Scientist: An arginine lies beside a stretch of hydrophobic surface on our target, ribosomal RNA large subunit methyltransferase H. The target sequence is MRILLIAVDKLRQPFFQDACALYVRRLRPYYTIATAEVKAAVGGGAASTEAESILKRAAGSLLWAVDGSGRQLSSHDFAAKISAAEAAGTTSLALAVGGARGLHPSVIARADFRWCLSALTFPHEMARLIVWEQLYRAAKINHGEPYHR

The starting minibinder is QSFESLPRRDPRSESSRAKLREYQAMKQQLRQIFQEWAQQRRAQRRRARRSGRSGRRRRRILRALEEEDEEDEQILRELEQLFVRRVERALSQ

Predicted starting complex, target first:
Amino acid sequence: MRILLIAVDKLRQPFFQDACALYVRRLRPYYTIATAEVKAAVGGGAASTEAESILKRAAGSLLWAVDGSGRQLSSHDFAAKISAAEAAGTTSLALAVGGARGLHPSVIARADFRWCLSALTFPHEMARLIVWEQLYRAAKINHGEPYHR
Amino acid sequence: QSFESLPRRDPRSESSRAKLREYQAMKQQLRQIFQEWAQQRRAQRRRARRSGRSGRRRRRILRALEEEDEEDEQILRELEQLFVRRVERALSQ
């Protein structure tokens, strides 16, 4: 299965760049990994332009939106959801992560699943790291492997 | 290797201390998220034990929840090691 992370803006912080790269490398044995970074919108109407770019990149993929209104999952329930998508014949899974202002409502409305990472508020770069780490954790669970090798 | 042992007047020392403060803030935030998840797992363990059933499925659930606790602590250690290596590279110029 292909996994596409669609994220608003670039990673700015060197720590998040390194940490995300670590988990992307660890995921390569399990999935075809791709990242699409869309430009952060400036001004009020620009949020719909972000949404259009996200939805264009997600075309043909099963779409999960990372959003605080979504459902929280345990790591095992998330792993089971990935496995169920594969069993249903999904060839491309897209995960959308918003910028500092979150995802536009049109992306959330269009998503096949809304995923809440935590009840807490945190920076969007932290959200990207958590998504990559949870995908790696799910891969290890689904393959019956210990987390670290 | 403690980053706080660096000289205060070195410009690289001041930049590294700013990065350390940013890292500590990010680590604290990630730890708070993991603490919330651990509370949810504790509730799940209590429910699994209160089912009054001993069985293969119950044992798998309890083992899986224990593994997630261990994984969170391992993630924090790995991210700390990654940060330390980045600081060491910056100071070795």

How do they meet?

Colleague: That arginine is target R137, and both binder helices lie near it. All structures and binding changes here are computed, with nothing measured.

Scientist: What happens with I33M, F34E and E71D?

Colleague: That variant badly underperforms the start in silico, with no reliable pose. Binder I33 normally rests against target S118, F122 and I130, F34 only grazes R137, and E71 forms a salt bridge with it. Shorter aspartate might lose that reach, but the substitutions cannot be separated.

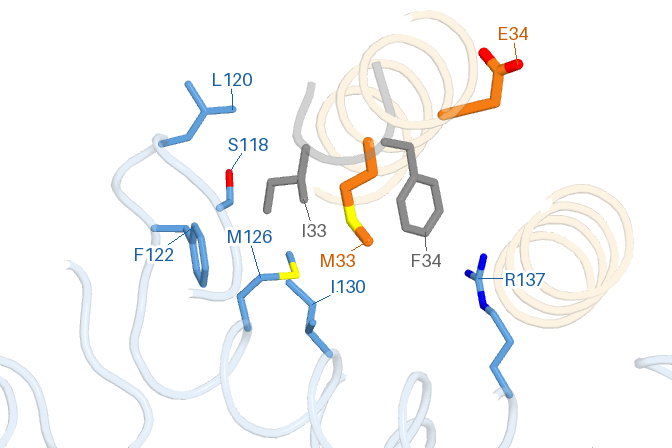
I33M and F34E overlaid on the earlier pose near target F122, I130 and R137, with old side chains gray, new ones orange and target residues blue. The close-ups each come from a single predicted structure, whose polar contacts are dashed; some don't hold up in repeat predictions, and the text doesn't count them.

Scientist: And Y23H, E68L and I75M?

Colleague: They are predicted to impair binding severely, leaving the pose uncertain. Originally, binder Y23 contacts target F15, I75 contacts target E133 and Y147, and E68 hydrogen-bonds to target H76. Leucine's side chain cannot make that bond, one possible cause.

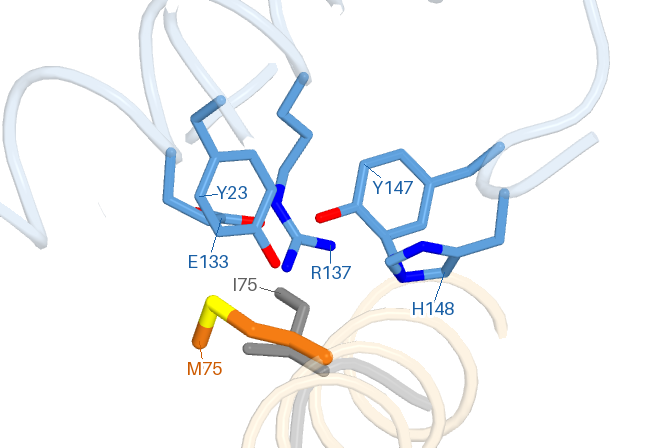
I75M beside target E133 and Y147.

Scientist: What about E71R alone?

Colleague: It is expected to be a far weaker binder, and no dependable pose emerges. A positive side chain replaces the salt-bridge partner of target R137, so repulsion is a likely explanation.

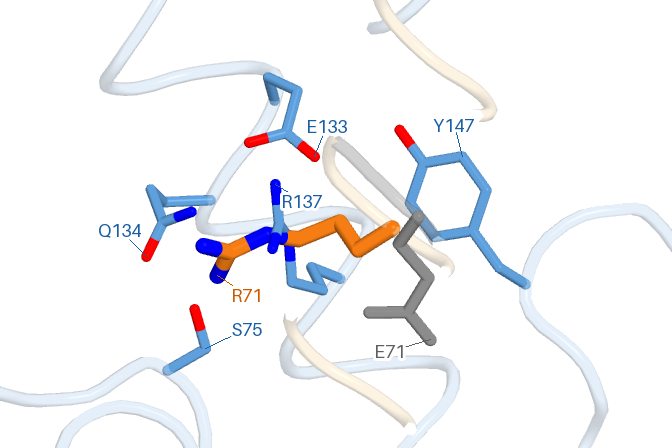
E71R overlaid on the earlier pose, near target R137 and Y147.

Scientist: How about L30W, W37E and L79A?

Colleague: Predicted binding is greatly impaired, without a trustworthy pose. In the start, binder L30 touches target M126 and L79 touches target F15, while W37 covers target I130 and Q134 and hydrogen-bonds to the L117 backbone. Added bulk, added charge or lost packing could each disrupt this largely nonpolar surface.

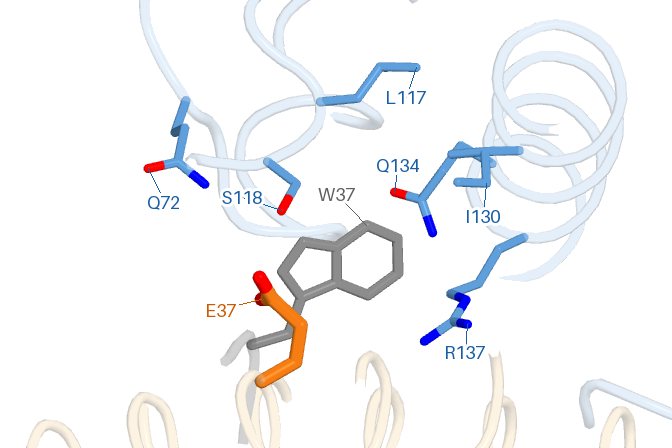
W37E overlaid on the earlier pose, near target L117, I130 and Q134.

Scientist: And E36D, E78D and R86L?

Colleague: This variant heavily underperforms in silico and cannot be placed reliably. Binder E36 ordinarily hydrogen-bonds to target Q72 and S118, while E78 and R86 form salt bridges with target R26 and D18, respectively. The acids get shorter, and leucine offers D18 no polar partner.

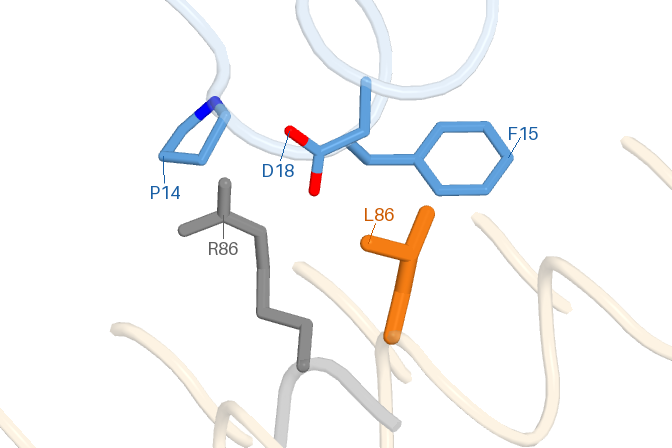
R86L overlaid on the earlier pose, near target P14, F15 and D18.

Scientist: What do Y23E, E36I and Q40L do?

Colleague: They give what is expected to be a much weaker binder, its pose unresolved. Binder E36 and Q40 both hydrogen-bond to target Q72, which their nonpolar replacements cannot do. Glutamate also replaces the binder ring against target F15.

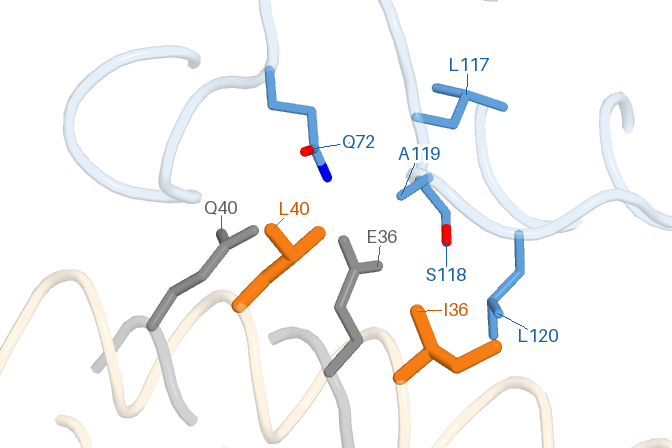
E36I and Q40L overlaid on the earlier pose, near target Q72 and S118.

Scientist: And L79V with L82F?

Colleague: The pair is predicted to impair binding sharply. Binder V79 still reaches target F15, but F82 loses leucine's contact with target A19. The pose moves, and binder Q40 loses its bond to target Q72. Perhaps the ring fits poorly, though valine may contribute.

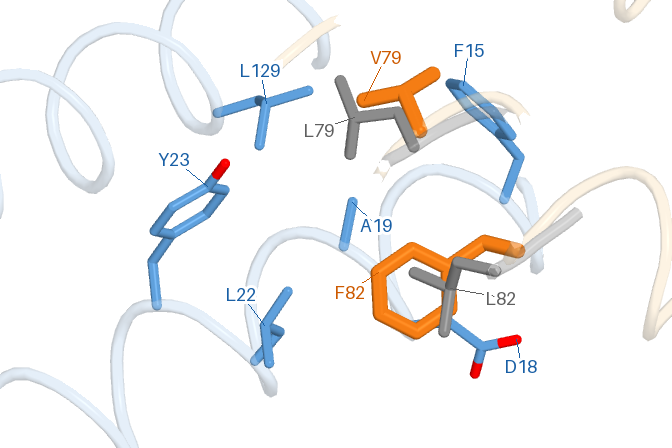
L79V and L82F near target F15 and A19.

Scientist: How do W37Y, R50A and E71M fare?

Colleague: This variant outperforms the start in silico and becomes the best design so far. Binder Y37 keeps the bond to the target L117 backbone, while giving up packing on I130 and Q134. Binder M71 loses the salt bridge but still lies against target R137 and Y147, suggesting that a long neutral chain suffices. Binder position 50 has no lasting contact either way. Elsewhere, binder E22 and E68 gain hydrogen bonds to target Q13 and S75, and I33 reaches target M126, though L79 leaves F15. No single substitution can take the credit.

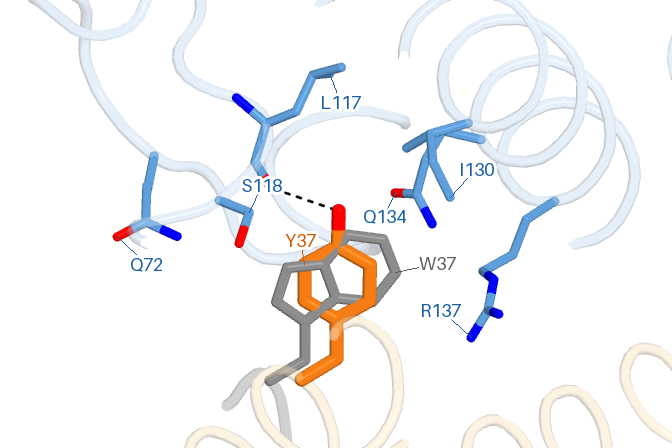
W37Y near target L117, I130 and Q134.

Scientist: Building on that, what about E68G and F83G?

Colleague: Expect a far weaker binder than the best design so far. Binder E68 loses its hydrogen bonds to target S75 and H76 and its salt bridge with R137, position 83 lets go of target F15, and the pose changes. Glycine may also destabilize the second helix.

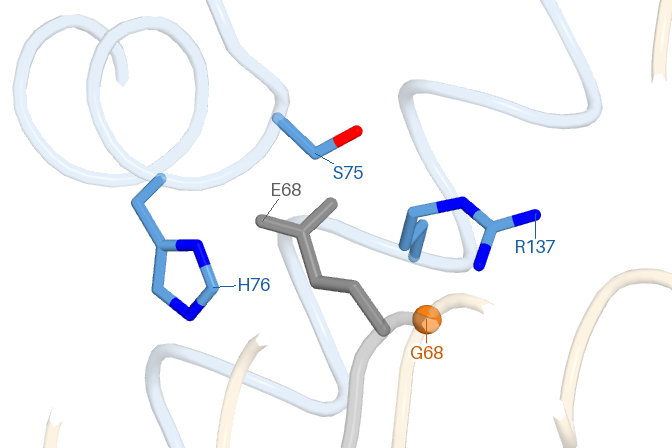
E68G near target S75, H76 and R137.

Scientist: And Q29K with Q74P?

Colleague: That combination underperforms in silico by a wide margin. Binder K29 preserves glutamine's bond to the target T121 backbone and its packing on F122 and M126. Binder P74 loses contact with target Y147 and H148, and E68's bonds to target S75 and H76 disappear. Proline distorting the second helix is a plausible cause.

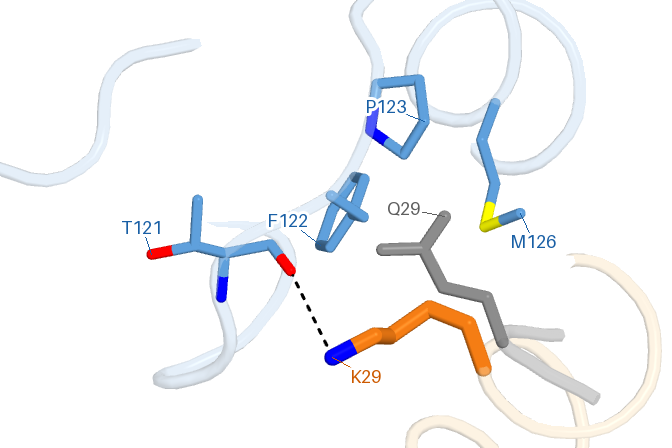
Q29K near target T121, F122 and M126.

Scientist: What about E78D by itself?

Colleague: Predicted binding is essentially unchanged, and it is not carried forward. The shorter acid still forms the salt bridge with target R26, so either length seems acceptable.

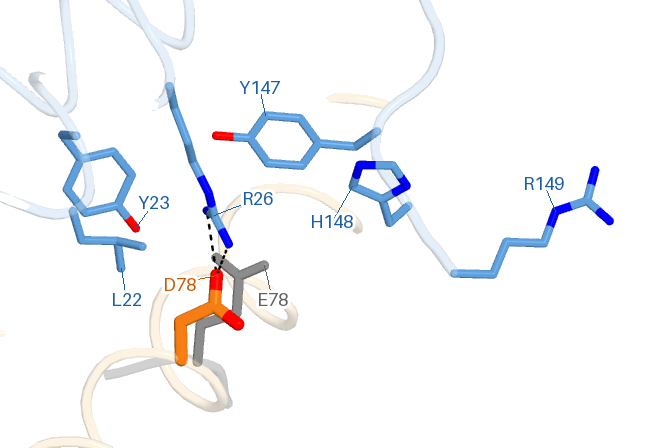
E78D near target R26.

Scientist: And R86H?

Colleague: It is predicted to improve binding, making this the best design so far. Binder R86 has a salt bridge with target D18 and touches P14. Histidine hydrogen-bonds to D18 and packs against P14, F15 and D18. A compact polar ring may suit this mixed surface better.

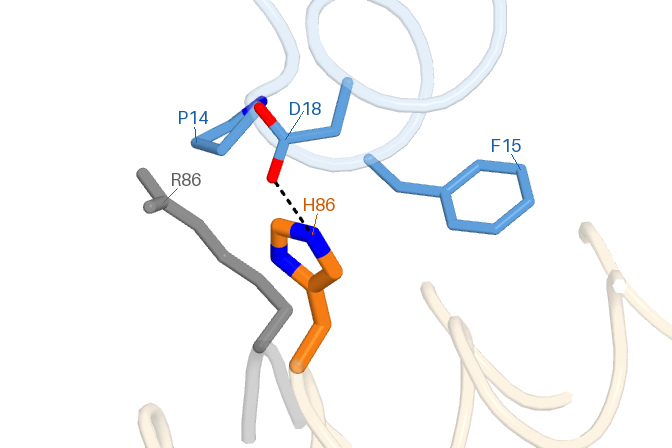
R86H beside target P14, F15 and D18.

Scientist: What happens on adding I75A and F83L?

Colleague: The result is expected to be a stronger binder, and both substitutions stay. Binder A75 still contacts target E133 and Y147, and L83 still meets target F15. Binder E67 gains a hydrogen bond to target H76, and E68 gains bonds to the S75 and H76 backbone, although the first helix loses some packing. Smaller side chains may let the second helix settle more snugly.

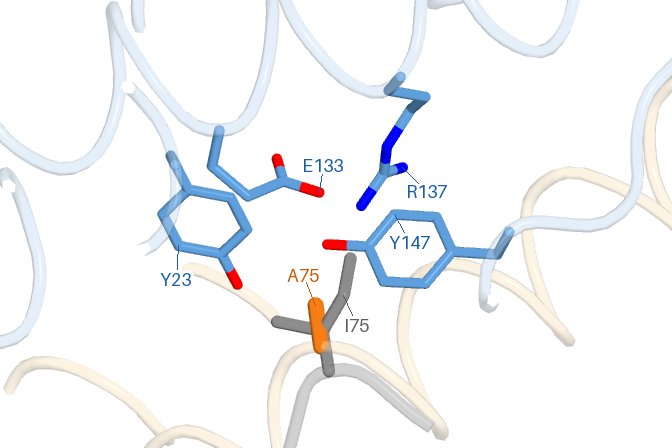
I75A beside target E133 and Y147.

Scientist: And A75K?

Colleague: It drastically underperforms the best design so far in silico, with no credible pose. Lysine might seem a good partner for target E133, but it probably crowds the space alanine occupies beside Y147 and brings positive charge near R137.

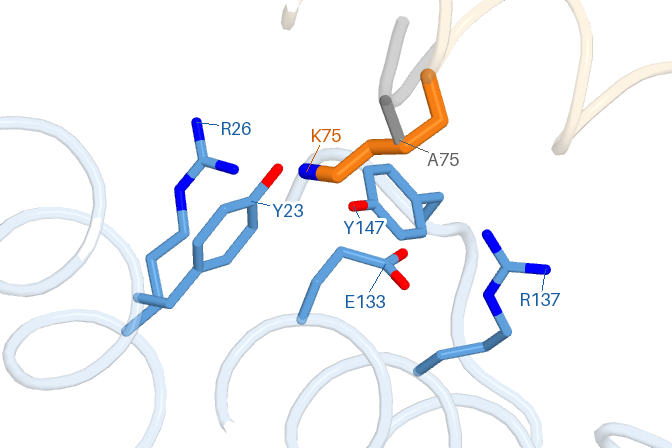
A75K overlaid on the earlier pose, near target E133, R137 and Y147.

Scientist: How about Q29M and S92A?

Colleague: They perform about equally with the best design so far in silico, and are not kept. Binder M29 extends glutamine's contact with target P123 to F122 and M126, while binder Y23 loses a hydrogen bond to target Q13. Binder position 92 stays off the interface. The gain and loss may cancel.

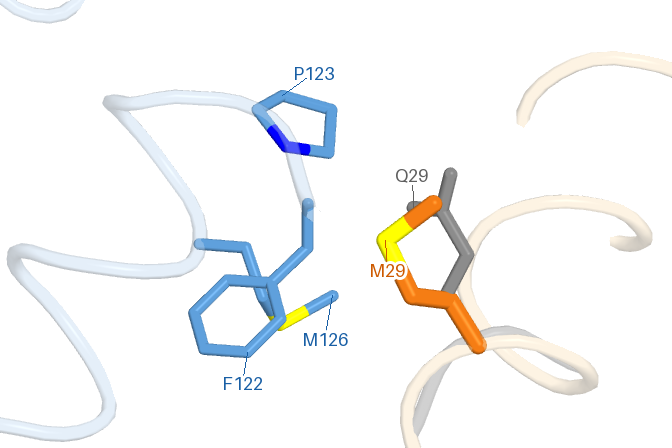
Q29M near target F122, P123 and M126.

Scientist: Which design is best overall?

Colleague: The one carrying W37Y, R50A, E71M, I75A, F83L and R86H. It has a confidently modelled interface and is expected to be a much stronger binder than the start. Its sequence is QSFESLPRRDPRSESSRAKLREYQAMKQQLRQIFQEYAQQRRAQRRRARASGRSGRRRRRILRALEEEDEMDEQALRELEQLLVRHVERALSQ

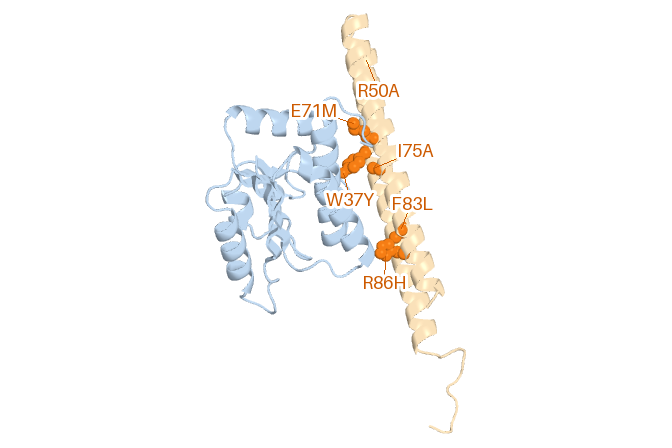
The final complex, with the target pale blue, the binder pale orange and side chains differing from the start as orange spheres.

Scientist: So what does this target want?

Colleague: The predictions favor nonpolar side chains at binder 26, 30, 33, 82 and 83 over the target's F15, M126 and I130 surface, with leucine at 79 against target Y23 and L129. Around these, they favor binder E36 for target Q72 and S118, Y37 for the L117 backbone, E68 for S75 and H76, an acid at 78 for R26, and H86 for D18.

Near target R137 and Y147, the favored design keeps binder D72's salt bridge with R137, with methionine at 71 and alanine at 75. The predictions argue against positive charge at 71 or 75. Less certainly, since those substitutions come in groups, they also disfavor a bulky ring at 82, nonpolar replacements for E36 or E68, and glycine or proline in the second helix.